Target, the HTH-type transcriptional regulator LeuO from Pseudomonadota: MKSLQTLDLNLLKAFSVLMDERNVSKAAERLAITQPAMSGVLTRLRDSFDDPLFVQVQRGVVPTNQALELAPQVKKC

Starting binder, an antibody Fv: VH: QITLKESGPTLVKPTQTLTLTCTVSGFSVSKRGVHWIRQPPGKALEWLGVILSRDSKFYNAAFMSRLTITKDNSKNQVVLTMNNMDPVDTATYYCARDKKGHRGFDYWGQGTLVTVSS VL: DIQMTQSPSSLSASVGDRVTITCKASQDIVYKLAWYQQKPGKAPKLLIYDASTRATGVPDRFSGSGYGTDFTFTISSLQPEDIATYFCQQYYAIPQTFGQGTKLEIK

The site on LeuO took in a helix running through P36, T43, R46 and D47, a loop carrying D50 to P52, strands bearing V55 to V57 and V62, and another helix with N65, Q66 and E69. Binder residues carry H: or L: for the heavy or light chain, target residues have no prefix, and numbering is sequential along each chain. Every structure and effect described here came from a prediction model's assessment of the interface, and none was measured.

The first candidate combined L:V30Y in CDR-L1 with L:Y92H and L:A93Y in CDR-L3. L:V30 had only grazed S39, while L:Y92 and L:A93 lay against Q56, the tyrosine also hydrogen-bonding to it. This variant was predicted to bind worse and was dropped. L:Y30 reached Q35 and P36, hydrogen-bonding to the former, and both new CDR-L3 residues touched Q56, but the hydrogen bond there was gone. No single mutation could be blamed.

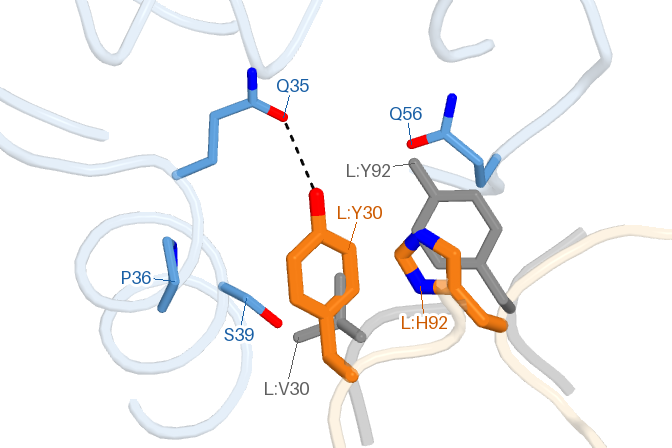
L:V30Y and L:Y92H near Q35, P36, S39 and Q56, with old side chains in gray, new ones in orange and target residues in blue. The close-ups each come from a single predicted structure, whose polar contacts are dashed; the description keeps to bonds found in a majority of the models.

Next came H:D98G, L:Y31Q and L:A93R. H:D98 in CDR-H3 had brushed P52, L:Y31 had rested on S39 and hydrogen-bonded to T43, and L:A93 had touched Q56. In this model, the trio appeared to leave binding no better or worse, and it was set aside. H:G98 and L:Q31 made little or no contact, whereas L:R93 stretched along Q56, V57 and Q58, so gains and losses may have cancelled.

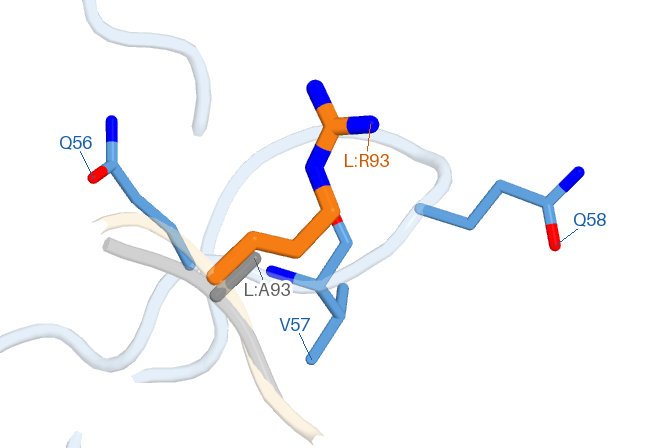
L:A93R beside Q56, V57 and Q58.

H:L52Y in CDR-H2 was paired with L:A93M. The leucine had sat against P52 and T64, the alanine against Q56. The predicted outcome was a more stable complex, and this became the working design. H:Y52 kept P52, H:S56 took up the contact with T64, and L:M93 covered both Q56 and V57. Aromatic rings stack well on proline and methionine suits a valine neighbour, so either mutation could have helped.

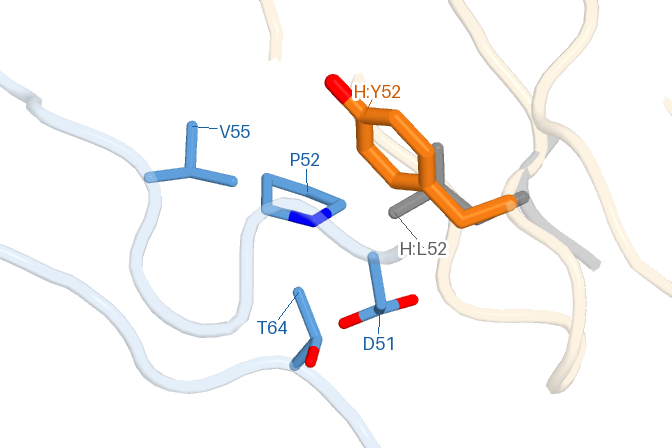
H:L52Y among D51, P52, V55 and T64.

H:S56D changed a CDR-H2 serine that touched T64 and hydrogen-bonded to the N65 backbone. Per the model, it probably did not alter affinity, and the serine stayed. Aspartate kept both contacts and added packing and a further hydrogen bond with N65. The cost of stripping water from a carboxylate may have offset that gain.

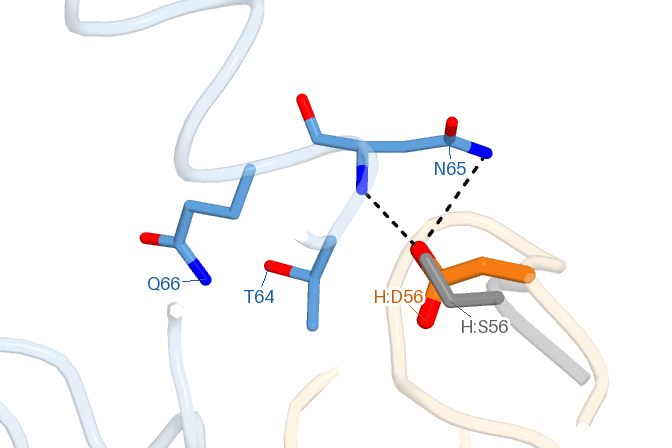
H:S56D next to T64, N65 and Q66.

L:Y92L removed a CDR-L3 ring that, in the working design, simply leaned on Q56. In its presence, predicted binding appeared unaffected, and tyrosine was retained. Leucine leaned on Q56 too, suggesting that this contact needed neither an aromatic ring nor a hydroxyl.

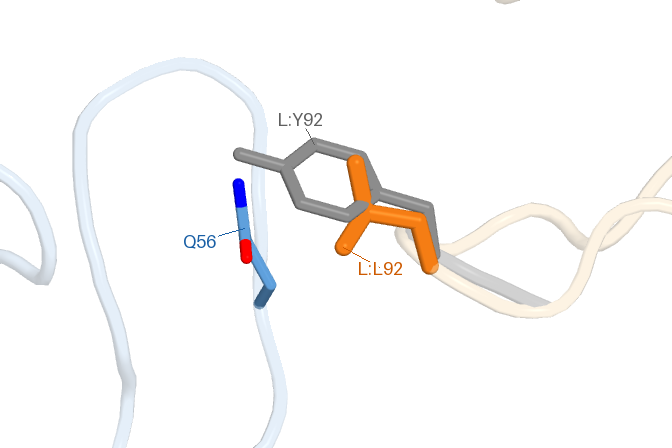
L:Y92L against Q56.

Another candidate carried H:F58R, H:R103L and L:I94M. H:F58 in CDR-H2 had covered V55 and V62, H:R103 in CDR-H3 had formed a salt bridge with D47, and L:I94 in CDR-L3 had nestled against V55 and V57 while pairing its backbone with that of Q56. The variant was dropped, with far worse computed binding. H:R58 only skimmed V57 and V62, H:L103 touched T43 in place of the bridge, and L:M94 kept V55 and the backbone bond but lost V57. Disrupted hydrophobic packing and a lost charge pair were plausible causes, though their shares could not be separated.

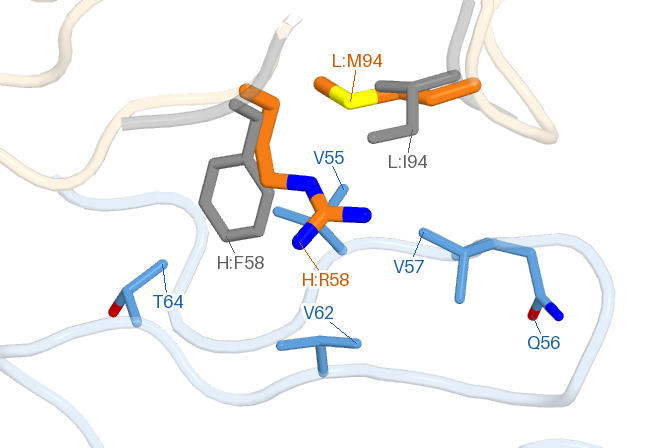
L:I94M and H:F58R around V55, Q56, V57 and V62.

H:S56K returned to the serine lying by T64 and bonded to the N65 backbone. In this model, lysine appeared to make the binder neither better nor worse, and it was not adopted. It lay along N65 without the hydrogen bond, while contacts formed elsewhere, including a hydrogen bond from H:S53 to D51. Since either charge was tolerated, this position probably contributed little.

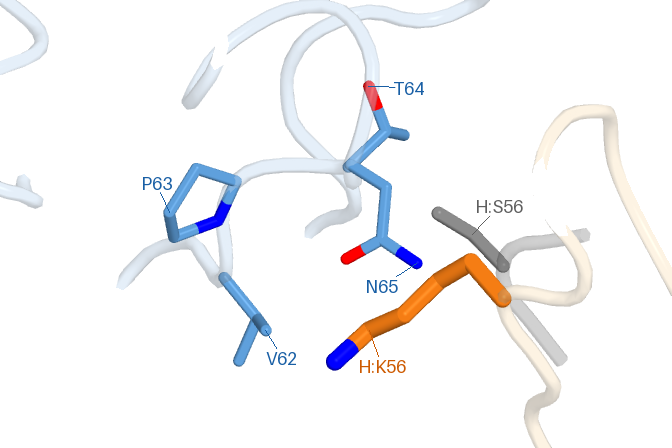
H:S56K near V62, P63, T64 and N65.

H:S56I, L:Y31R and L:M93V were then made together. The serine had contacted T64 and N65, the tyrosine S39, and the methionine Q56 and V57. The predicted outcome was a greatly destabilized complex, and the working design stood. The model could not place this binder on the target with any certainty, so there were no reliable contacts to explain the loss or assign it to one mutation.

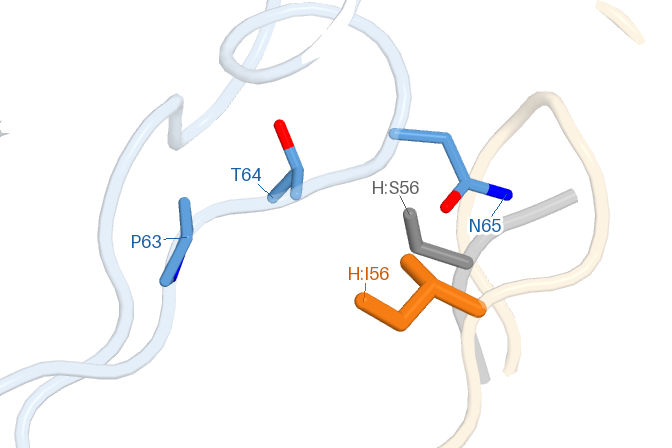
H:S56I with P63, T64 and N65.

H:G101S gave a side chain to a CDR-H3 glycine whose backbone hydrogen-bonded to D47. Per the model, affinity probably did not change, so glycine remained. Serine touched D47 and bonded to both its backbone and its side chain. H:K100 gained salt bridges to D47 and D50 as H:R103 lost its bridge to D47, which suggested a reshuffling of polar partners with no net benefit.

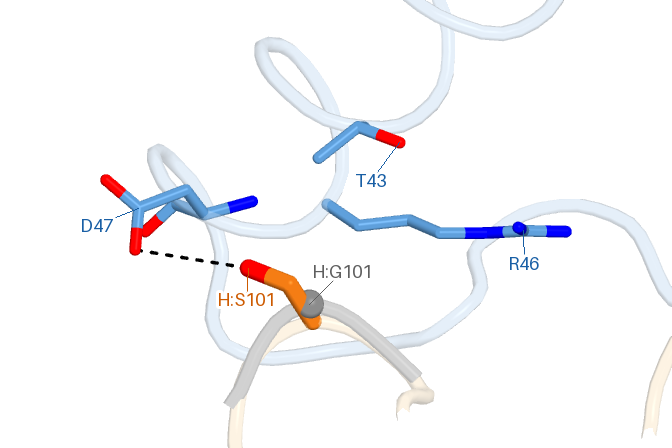
H:G101S facing T43, R46 and D47.

L:M93R replaced the methionine spanning Q56 and V57. With arginine present, modelled binding appeared unaffected, and methionine was kept. Arginine held both contacts and extended to Q58 but formed no salt bridge. Its long aliphatic stem probably did much the same job as methionine.

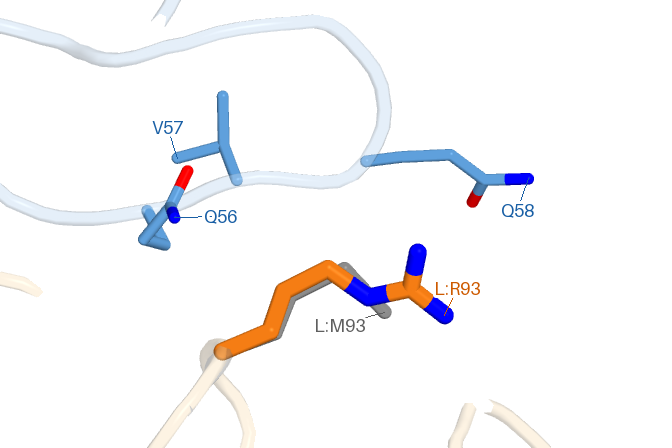
L:M93R alongside Q56, V57 and Q58.

L:K32E reversed the charge of a CDR-L1 lysine that hydrogen-bonded to T43 and lay close to R46. This variant was a keeper, predicted to bind better, and it became the working design. Glutamate gave up the T43 bond and formed a salt bridge with R46. The gain belonged to this mutation alone, most likely because it turned a repulsion between positive charges into an attraction.

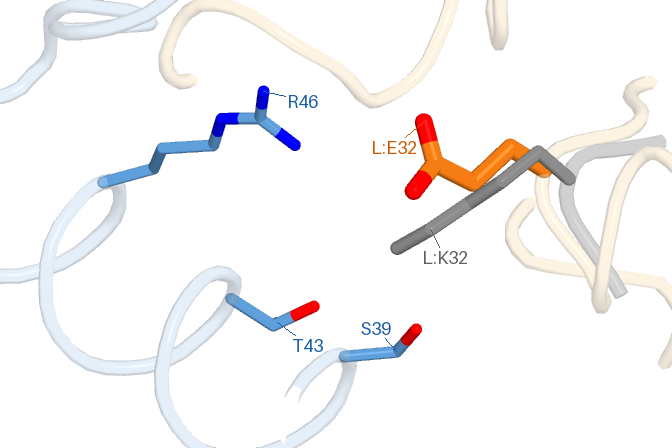
L:K32E near S39, T43 and R46.

On that background, H:S56D was joined by H:K99A and H:K100R in CDR-H3. H:S56 had contacted T64 and N65, H:K99 had no lasting partner on the target, and H:K100 had bridged to D50. In this model, the set appeared to leave the binder better at binding, and all three entered the working design. H:R100 bridged to both D47 and D50 and hydrogen-bonded to the D47 backbone, H:D56 held N65, and H:A99 stayed clear of the target. New hydrogen bonds also linked H:R54 to Q66 and the H:G101 backbone to D50. Arginine's broad guanidinium group may suit the neighbouring acids, and H:S56D alone had earlier been neutral, but neither CDR-H3 mutation was tested separately.

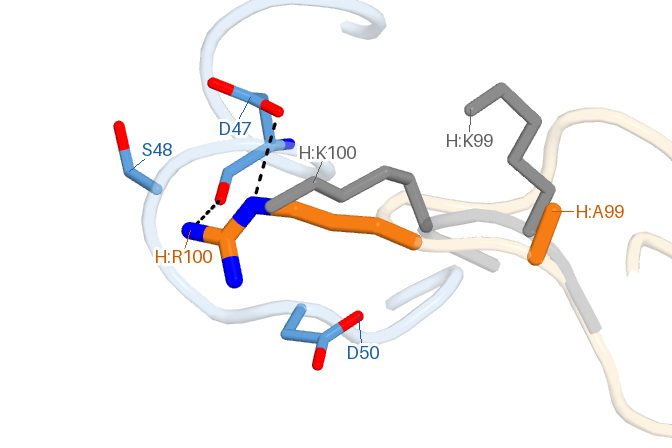
H:K100R and H:K99A with D47, S48 and D50.

H:G101W replaced the glycine, now bonded through its backbone to D50. The computed outcome was a less stable complex, and the mutation was discarded. Tryptophan spread over R46, D50, D51 and P52 and hydrogen-bonded to the R46 backbone. However, H:R32 in CDR-H1 lost its salt bridge to D50, H:R54 lost its backbone bond to N65, and H:D56 came near the like-charged D51. The bulky ring probably won its contacts by displacing more useful ones.

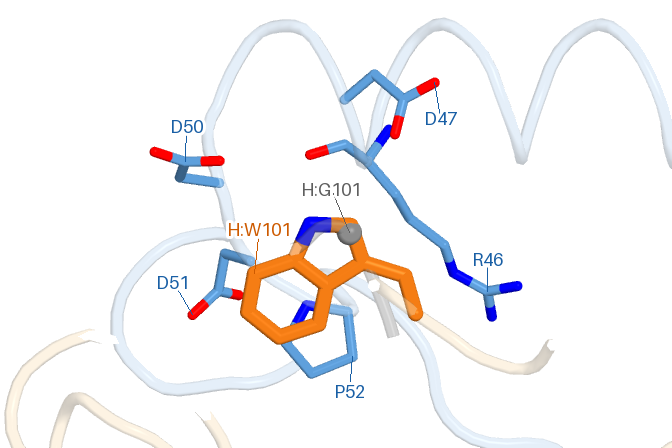
H:G101W among R46, D47, D50, D51 and P52.

H:G101Y was tried with H:H102M, changing that same glycine at D50 and the histidine resting on R46 and P52. Per the model, the pair probably lowered affinity, and it was not kept. Tyrosine touched T43 and hydrogen-bonded to D47, while methionine retained only P52. The same H:R32 and H:R54 contacts disappeared as with tryptophan, hinting again at crowding, although losing the histidine may also have mattered.

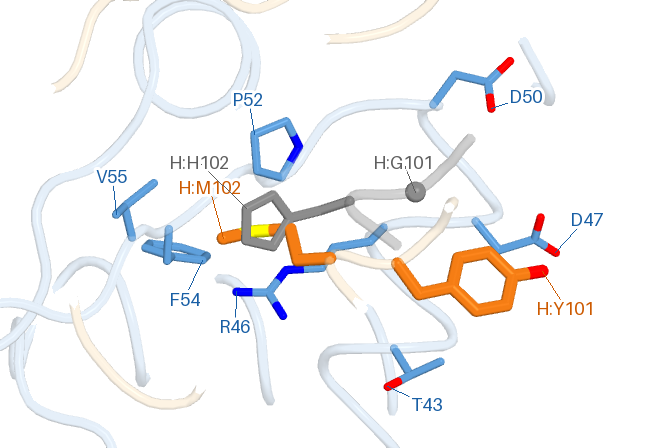
H:G101Y and H:H102M around T43, R46, D47, D50 and P52.

H:D56S and H:H102P altered the aspartate at N65 and the histidine on R46 and P52. In their presence, predicted binding appeared diminished, leaving the working design as it was. Serine kept the bond to the N65 backbone and touched T64, proline held R46 but not P52, and H:R32 again parted from D50. Proline may have constrained the loop unfavorably, and serine and aspartate had earlier seemed interchangeable at H:56, but this pairing did not isolate the cause.

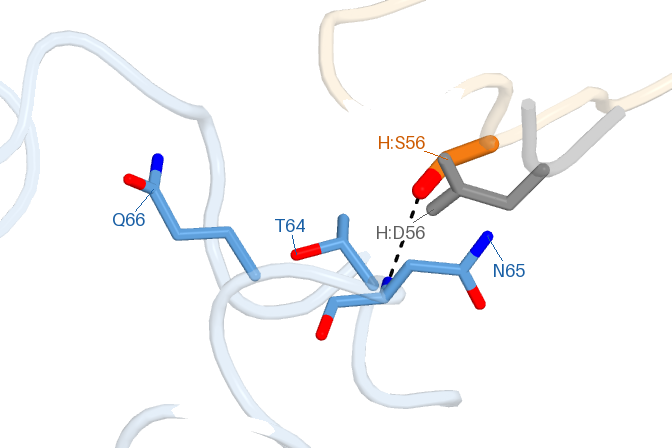
H:D56S beside T64, N65 and Q66.

H:D55S changed a CDR-H2 aspartate that made only glancing contact with N65. The variant brought no predicted gain or loss and was left behind. Serine had no persistent contact with the target, consistent with a position at the fringe of the interface.

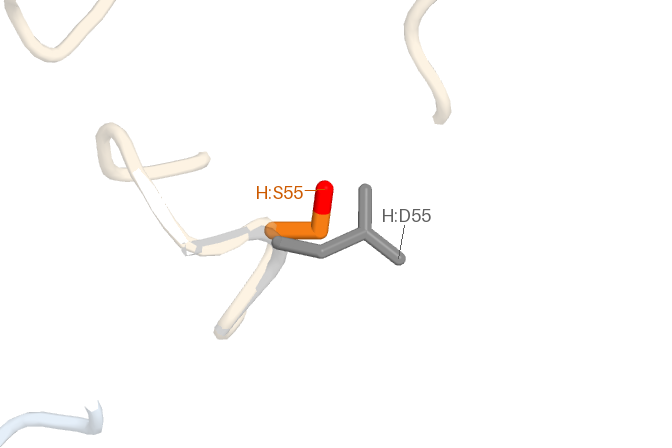
H:D55S, with no target residue close enough to be drawn.

The best design overall carried H:L52Y, H:S56D, H:K99A, H:K100R, L:K32E and L:A93M. It was predicted to bind far better than the starting antibody, and its interface was modelled with confidence.

Final design: VH: QITLKESGPTLVKPTQTLTLTCTVSGFSVSKRGVHWIRQPPGKALEWLGVIYSRDDKFYNAAFMSRLTITKDNSKNQVVLTMNNMDPVDTATYYCARDARGHRGFDYWGQGTLVTVSS VL: DIQMTQSPSSLSASVGDRVTITCKASQDIVYELAWYQQKPGKAPKLLIYDASTRATGVPDRFSGSGYGTDFTFTISSLQPEDIATYFCQQYYMIPQTFGQGTKLEIK

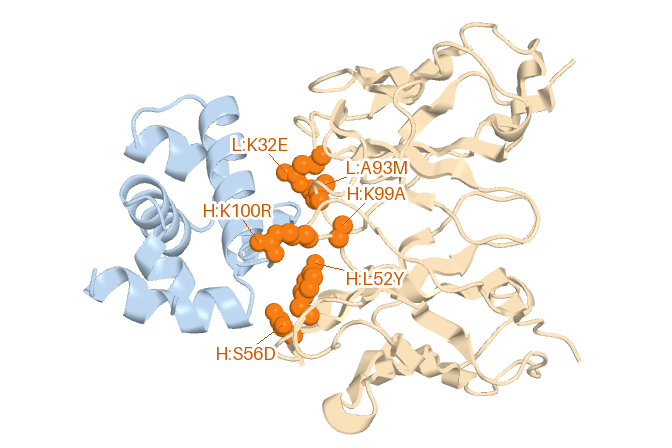
The whole final complex, with the target in pale blue, the binder in pale orange and the side chains that differ from the start as orange spheres.

The predictions favored a binder that matched LeuO's charges locally. That meant an acid at L:32 opposite R46, and arginines at H:100, H:103 and H:32 around D47 and D50, with H:R54 meeting E69. They also favored hydrophobic cover for the strand valines, supplied by H:F58 and L:I94, the latter pairing its backbone with Q56. A long side chain at L:93, either methionine or arginine, fitted beside them. H:Y52 and H:H102 presented rings to P52, and L:Y31 hydrogen-bonded to S39 and T43, though these three, like H:F58, H:R103 and L:I94, were only ever changed in combination.

There was latitude at H:55 and L:92, and H:56 accepted serine, aspartate or lysine, while H:101 fared best as glycine or serine. The predictions disfavored lysine at L:32, a bulky ring at H:101, and combinations that replaced H:H102 or removed both valine packing and the H:R103 salt bridge, as well as the set of H:S56I, L:Y31R and L:M93V. Extra contacts at one residue were a poor guide to predicted binding when its neighbours lost their own.